Biochemist: The target is an acylphosphatase from the DPANN group: MAIKRVCMVLKGKVQGVFFRDFAKQNANKLGIVGYAKNLRNGDLEIVAQGEGGKVEEFMRLCKRGPIFAKVETVEANDEDIESEDEYEFFDIRYS

The starting binder is an antibody Fv: VH: EVQLQESGPGLVKPSQSLSLTCTVTGYSITIDYSWNWLRQLPGNKLEWMGYINYDVIIIYNPSLKRRISITRDTSKNQFFLQLNSVTTEDTATYYCARGKTRGKSYIDYWGQGTSVTVSS VL: DIQMTQTTSSLSASLGDRVTISCRASQDIKKYLNWYQQKPDGTVKLLIYYASNLYSGVPSRFSGSGSGTDYSLTISNLDQDDIATYFCQQMTPFSSTFGGGTKLEIK

Computed backbone of the complex, before any changes:
């Protein structure tokens, strides 16, 4: 399977519910690199890069979310990868 | 049987938003499948625009990502396309369609298509 | 971004003929290739998915083949109802691109 990078924006009750930690834990299990970042408008941004099937599985896990989250929508698109080395691990970003 | 029908204005002025409705009968859009928008530009150019999945995962064509929005109303079994800031290059026949994205992906039921002209 | 090329834009044939329509991908698409029929009135139907699987209700005189970057659709025993434009499509859960189409006419 080819390496994919997907940018996701999660809408709903997605901040203040340990979502970025949830995302990091599942990303590590699936070999996903990238980041999770709270947006100022209340949404959660996740960039996920990995094997295409694992990225798809990761997206489904994020749609479910951690126990206190309520994910109403996930909007996503492919991104071009200029360098596979851009992400070395899955990071929690605060800015 | 599963049927999809597009509706909306056939003429839109440049810089405005294009809004289309797909009405689905014979199958609930919440059960399974992806619910797609496509268009055919001049010269037989078919372009996949994006979909809303049964579980509200929404995937957009990157070329349209800044202008496109796909939403749904499950009480009416409808899903919607909004394309912002249109130009004459958005003149096309627009289709809604049911697809499958798990396993062997395809698009099996297409609407009849609706012509949209972007012109002053 | 995967480009799909149908180099033959138009094809003329006689009733009863066997015709083959070609489609080439810019990279290996691992048989994730579908074929569609668009009638002159704009109606679109799925014919073939995953390179060679016949969709339910499609006559068996339609067949698909290929792998890697090269794919083809074969229509045997050409019928008046087969006058249409035929499109190939690569499709994944994240993206889809279509070929430019091949218009089939009866001479």
């Amino acid at each position: 399977m080819a390496i994919k990078r997907v940018c996701m924006v999660l809408k709903g009750k997605v901040q203040g519910v340990f979502f970025r930690d949830f995302a990091k834990q599942n990303a590590n299990k699936l070999g996903i690199v990238g980041y999770a970042k709270n947006l100022r408008n209340g949404d959660l941004e996740i960039v996920a890069q990995g094997e295409g099937g694992k990225v798809e599985e990761f997206m489904r896990l994020c749609k479910r979310g951690p126990i206190f989250a309520k994910v109403e929508t996930v909007e996503a698109n492919d991104e071009d990868i200029e360098s596979e080395d851009e992400y070395e691990f899955f990071d929690i970003r605060y800015s | 049987e599963v049927q999809l029908q597009e509706s909306g204005p056939g003429l839109v002025k440049p810089s405005q938003s294009l809004s289309l409705t797909c009405t689905v009968t014979g199958y609930s859009i919440t059960i399974d499948y992806s619910w797609n928008w496509l268009r055919q530009l001049p010269g037989n150019k078919l372009e996949w625009m994006g979909y809303i999945n049964y579980d509200v995962i929404i995937i957009y064509n990157p070329s349209l990502k800044r202008r496109i929005s796909i939403t749904r109303d499950t009480s009416k079994n409808q899903f919607f396309l909004q394309l912002n800031s249109v130009t004459t290059e958005d003149t096309a026949t627009y289709y809604c369609a049911r697809g499958k994205t798990r396993g062997k992906s395809y698009i099996d039921y297409w609407g009849q298509g609706t012509s949209v002209t972007v012109s002053s | 971004d995967i480009q799909m090329t149908q180099t033959t834009s138009s094809l003329s044939a006689s009733l009863g003929d066997r015709v083959t329509i070609s489609c080439r991908a810019s990279q290996d698409i691992k048989k994730y290739l579908n074929w569609y029929q668009q009638k002159p009135d704009g109606t679109v139907k799925l014919l073939i998915y995953y390179a060679s699987n016949l969709y339910s209700g499609v006559p068996s005189r339609f067949s698909g083949s290929g792998s890697g970057t090269d794919y083809s659709l074969t229509i045997s025993n050409l019928d008046q109802d087969d006058i249409a434009t035929y499109f190939c499509q690569q499709m994944t859960p994240f993206s889809s691109t279509f070929g430019g189409g091949t218009k089939l006419e009866i001479k």

Where do they meet?

Structural biologist: Along a target strand, Glu72 to Asp78, and the neighboring helix bearing Glu56, Met59, Arg60 and Lys63. Heavy-chain (HC) CDR-H2 pairs its backbone with the strand, while light-chain (LC) CDR-L3 reaches the helix. Numbering is sequential along each chain, and residues without a chain label are the target's. All structures and binding effects here are computed estimates that experiments would have to confirm. Each trial is compared with the reference, the best design so far.

Biochemist: What does HC I58T do?

Structural biologist: It is computed to be strongly unfavorable. HC Ile58 makes backbone hydrogen bonds with Val74 and Ala76 and rests against Glu75. With threonine, no reliable complex emerges. It keeps the branching that suits a strand, so the lost hydrophobic bulk may matter.

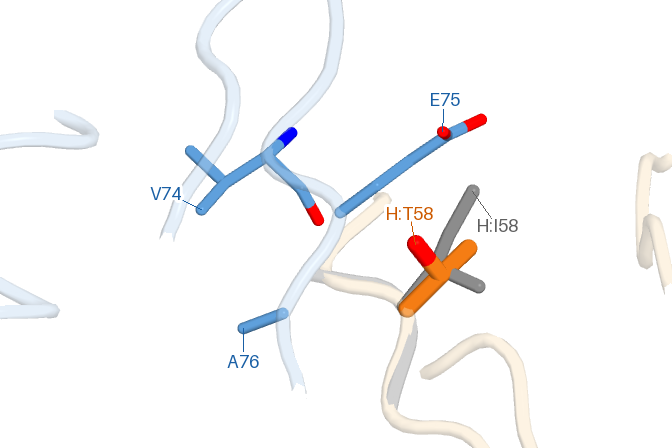
HC I58T near Val74, Glu75 and Ala76, with the old side chain gray, the new one orange and target residues blue. Only one of the repeated predictions is pictured each time, with dashes for its possible hydrogen bonds; the text goes by what most predictions agree on, which may be fewer bonds.

Biochemist: And next door, HC I59R?

Structural biologist: Predicted affinity decreases sharply. HC Ile59 lies against the target's Met59 and Ala76, whereas the arginine variant cannot be placed with confidence. That nonpolar patch probably tolerates a charge poorly.

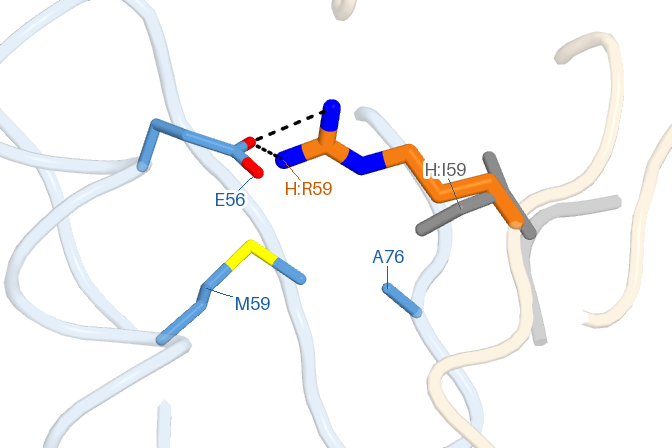
HC I59R beside the target's Glu56, Met59 and Ala76.

Biochemist: How does HC I58D fare?

Structural biologist: It comes out far behind in the prediction, with no dependable binding geometry. Aspartate is a poor strand former and would put a negative charge beside Glu75, either of which could undermine the backbone pairing.

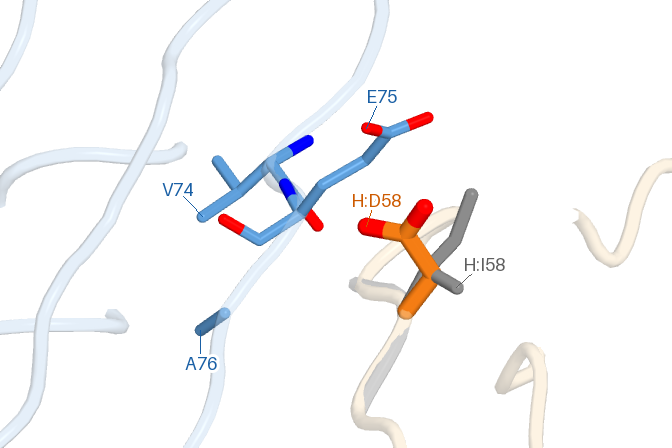
HC I58D with Val74, Glu75 and Ala76.

Biochemist: What about HC D55Y together with HC I57V?

Structural biologist: The modelled interaction gets much weaker. HC Asp55 has a backbone hydrogen bond with Lys63, and HC Ile57 leans on Met59 and Lys63. The variant's placement is uncertain, and I cannot separate losing the acid from shortening the hydrophobic side chain.

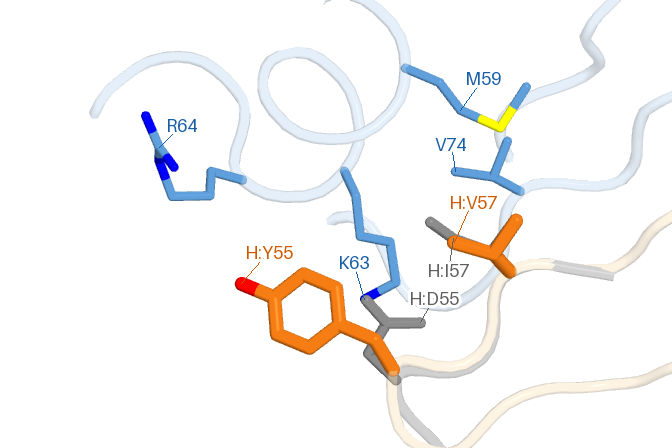
HC D55Y and I57V near the target's Met59, Lys63, Arg64 and Val74.

Biochemist: What happens with HC I59M?

Structural biologist: Predicted affinity increases, making this the reference. Methionine keeps the contacts with the target's Met59 and Ala76 and also reaches Asn77, plausibly because it is longer and more flexible while still nonpolar. Elsewhere, LC Asp1 gains a backbone hydrogen bond with Asp80, and LC Phe94 meets Gly52.

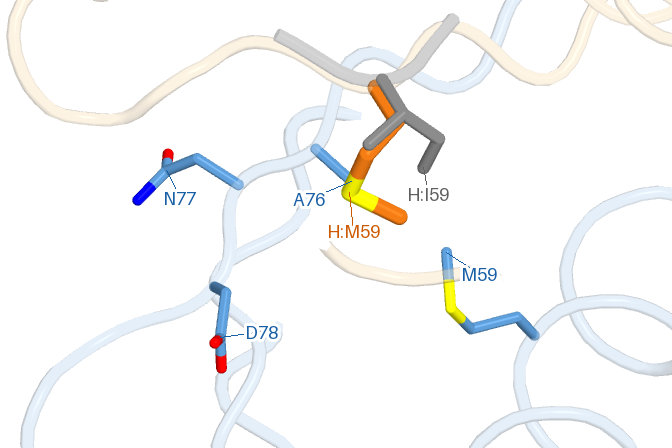
HC I59M among the target's Met59, Ala76, Asn77 and Asp78.

Biochemist: And reversing a charge with HC D55R?

Structural biologist: That is expected to be a much weaker binder. The aspartate sits by Lys63, and with arginine the prediction settles on no convincing arrangement. Repulsion from Arg60 and Lys63 is a reasonable guess.

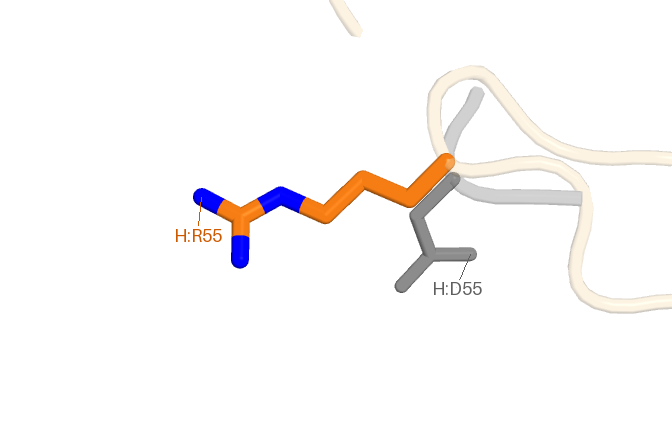
HC D55R, with no target residue close enough to be drawn.

Biochemist: How about HC V56L with HC I58Y?

Structural biologist: The pair is computed to be very unfavorable. Both positions keep their backbone hydrogen bonds and their contacts along Thr73 and Glu75. Only HC Tyr60's packing against Glu75 disappears, which hardly explains so large an effect.

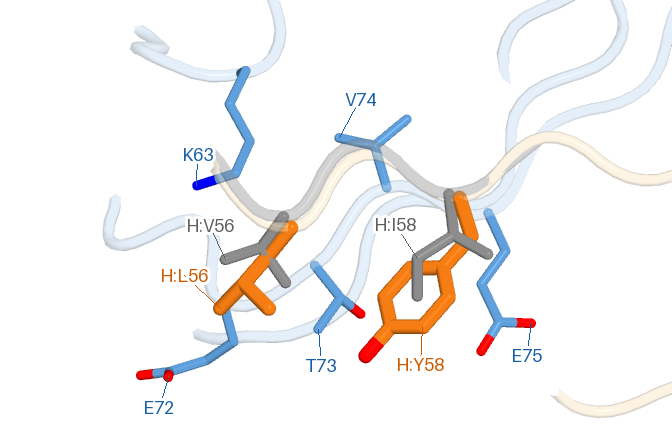
HC V56L and I58Y near Lys63 and the strand from Glu72 to Glu75.

Biochemist: What does HC M59E give?

Structural biologist: A large decrease in predicted affinity. Methionine's contacts with the target's Met59, Ala76 and Asn77 give way to an unresolved complex. Since arginine also does badly here, the patch seems to disfavor either charge.

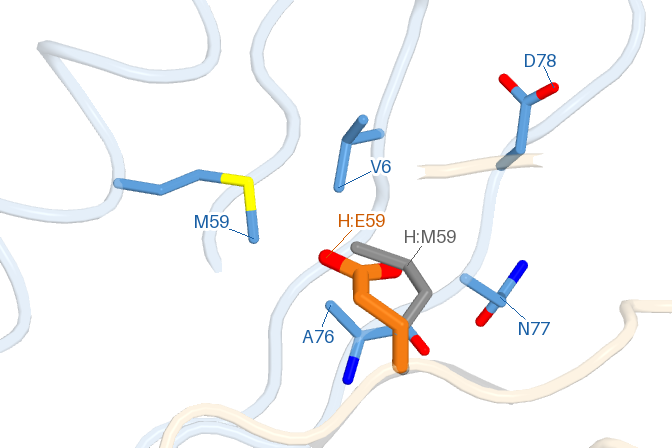
HC M59E with the target's Val6, Met59, Ala76, Asn77 and Asp78.

Biochemist: On the light chain, what about LC P93F?

Structural biologist: It comes out ahead in the prediction and joins HC I59M in the reference. Proline touches only Glu56, while phenylalanine spans Glu56 and Met59. The ring probably covers more of the helix's nonpolar surface.

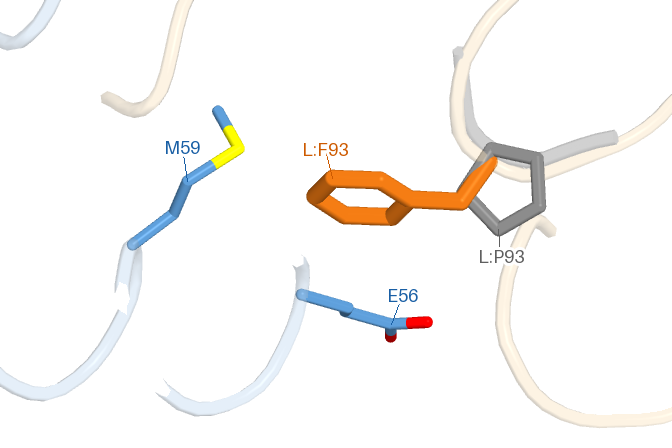
LC P93F beside the target's Glu56 and Met59.

Biochemist: And LC K30Y combined with LC S96A?

Structural biologist: The modelled interaction gets far weaker. Neither original residue contacts the target steadily, nor does the alanine. The tyrosine reaches Ala2 and a few other contacts form, but LC Phe93 leaves the helix for Lys4, and HC Met59 loses the target's Met59. That shift may be the cost, though either mutation could cause it.

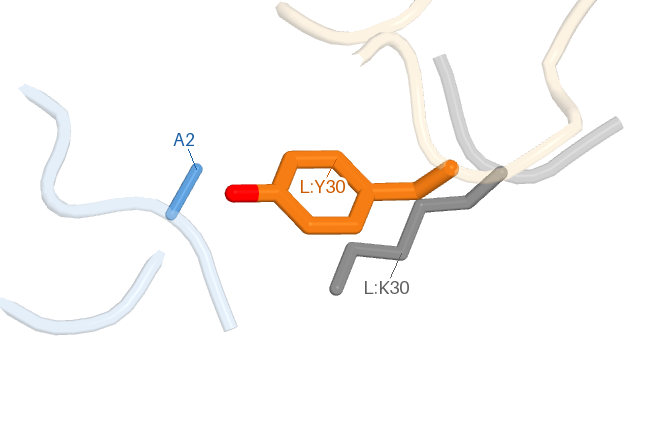
LC K30Y next to Ala2.

Biochemist: What comes of LC S95R?

Structural biologist: Predicted affinity is essentially unchanged, so the reference stays. Serine only grazes Asp78, whereas arginine forms a salt bridge with it. However, HC Met59 loses contact with the target's Met59, which may offset the gain. Surface salt bridges also often add little.

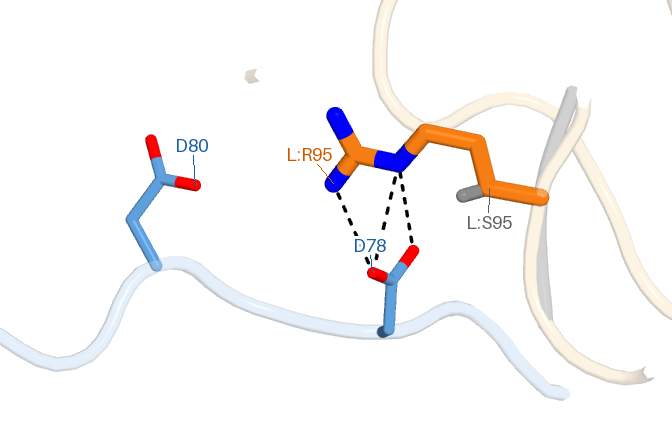
LC S95R near Asp78 and Asp80.

Biochemist: How do HC Y60R and LC F93Y do together?

Structural biologist: They come out behind in the prediction. HC Arg60 keeps the backbone pairing with Ala76 but loses tyrosine's hydrogen bond and packing with Glu75. LC Tyr93 moves from Glu56 and Met59 to Met1, Gly52 and Gly53. Either loss could outweigh the gains, which include a salt bridge from HC Asp55 to Lys63.

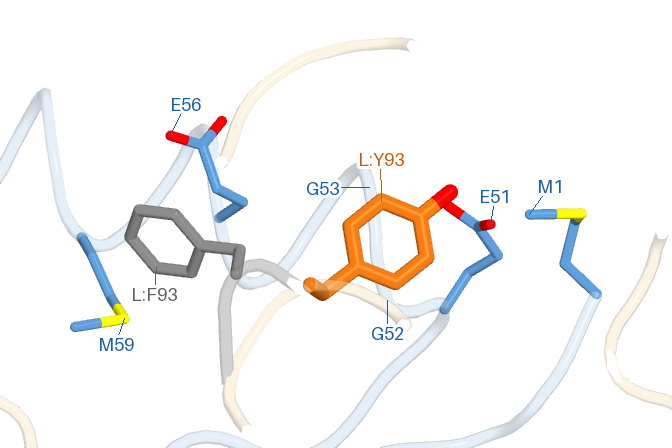
LC F93Y with the target's Met1, Glu51, Gly52, Gly53, Glu56 and Met59.

Biochemist: What about HC D55E plus LC T92D?

Structural biologist: This is expected to be a stronger binder, and both mutations enter the reference. HC Asp55 only brushes Arg60 and Lys63, but the longer glutamate forms a salt bridge with Arg60 and a backbone hydrogen bond with Lys63. LC Thr92 has no stable contact, while aspartate pairs with Lys4. The two charge pairs could explain the gain despite HC Met59 slipping off the target's Met59, but I cannot divide the credit.

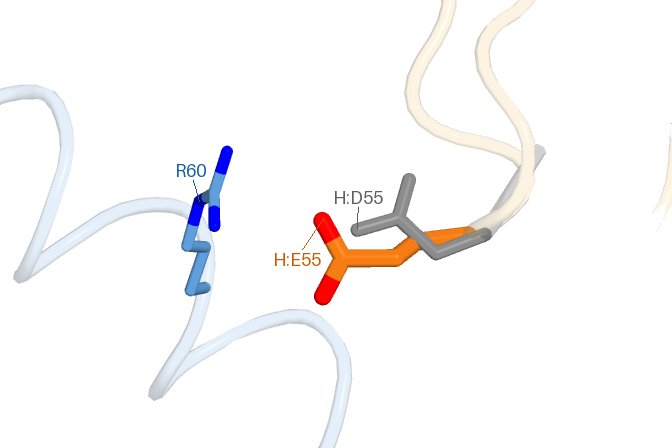
HC D55E beside the target's Arg60.

Biochemist: And a change of isomer, HC I57L?

Structural biologist: It is computed to be unfavorable. Isoleucine lies across Met59, Arg60 and Lys63; leucine keeps Met59 but trades the other two for Val74. The HC Glu55 salt bridge and LC Phe94's contact with Asp78 also go. Side-chain shape appears to matter as well as hydrophobicity.

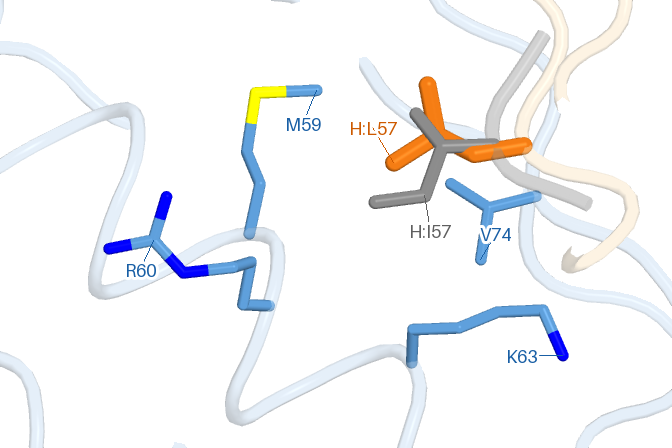
HC I57L among the target's Met59, Arg60, Lys63 and Val74.

Biochemist: What does LC F93H do?

Structural biologist: Predicted affinity decreases steeply. Histidine gives up Glu56 and Met59 and makes only a glancing contact with Asp78. Despite some new heavy-chain packing, HC Glu55 loses its salt bridge and HC Tyr60 its hydrogen bond to Glu75. A smaller, polar ring seems a poor substitute on this helix.

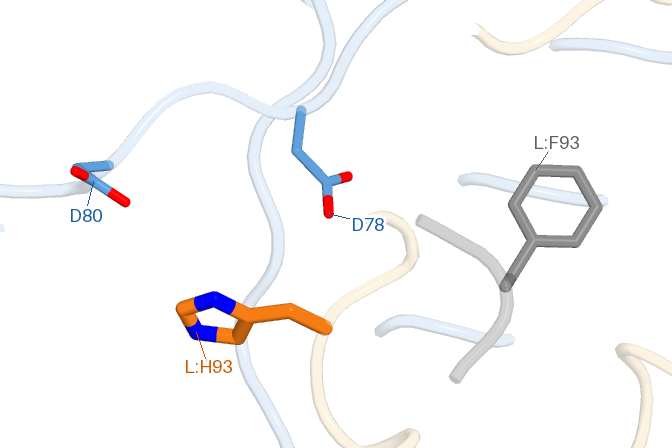
LC F93H with Asp78 and Asp80.

Biochemist: And LC Y32R with LC F93N?

Structural biologist: The modelled interaction gets weaker. LC Tyr32 rests on Met1, but arginine finds no lasting partner. Asparagine touches and hydrogen-bonds to Glu56 without reaching Met59. HC Met59 regains the target's Met59, yet the heavy chain loses its Arg60 contacts and the hydrogen bond to Glu75. Either mutation could be responsible.

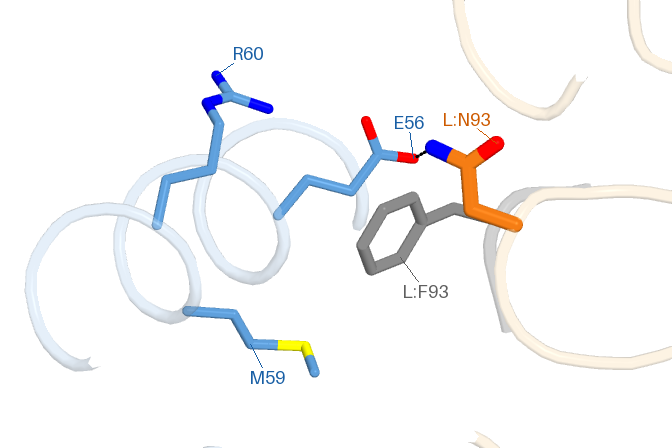
LC F93N near the target's Glu56, Met59 and Arg60.

Biochemist: How about HC I57Q with HC I58W?

Structural biologist: That comes out far behind in the prediction, with no trustworthy placement. The isoleucines contact the helix and the strand, respectively. Glutamine's polarity or tryptophan's bulk might disrupt that fit.

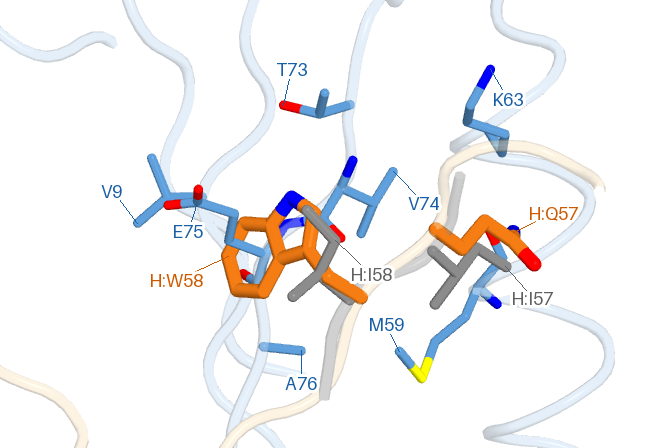
HC I57Q and I58W near the target's Val9, Met59, Lys63 and Thr73 to Ala76.

Biochemist: Which design is best overall?

Structural biologist: The one carrying HC D55E, HC I59M, LC T92D and LC P93F. It is expected to be a much stronger binder than the start, and its interface is predicted with confidence.

Its sequence is: VH: EVQLQESGPGLVKPSQSLSLTCTVTGYSITIDYSWNWLRQLPGNKLEWMGYINYEVIIMYNPSLKRRISITRDTSKNQFFLQLNSVTTEDTATYYCARGKTRGKSYIDYWGQGTSVTVSS VL: DIQMTQTTSSLSASLGDRVTISCRASQDIKKYLNWYQQKPDGTVKLLIYYASNLYSGVPSRFSGSGSGTDYSLTISNLDQDDIATYFCQQMDFFSSTFGGGTKLEIK

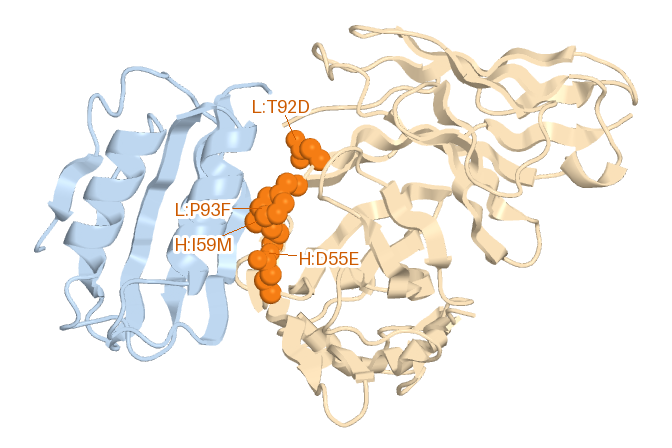
The final complex, with the target pale blue, the binder pale orange and side chains that differ from the start as orange spheres.

Biochemist: So what does this target want from a binder?

Structural biologist: The predictions favor a CDR-H2 whose backbone pairs with Val74 and Ala76 through HC Val56, Ile58 and Tyr60, with the tyrosine also holding Glu75. They favor isoleucine at HC 57 against the helix, a flexible nonpolar methionine at HC 59, and phenylalanine at LC 93 over Glu56 and Met59. LC Phe94, never varied, sits against Val6, Val55 and their neighbors. Acids at HC 55 and LC 92, tested together, complement Arg60 and Lys4.

They disfavor charge at HC 59, arginine at HC 55, small polar residues at HC 58, leucine at HC 57 and histidine at LC 93. Aromatics at HC 58 also fare poorly, though they appear only alongside other mutations. An added salt bridge, like the one to Asp78, need not improve predicted binding by itself.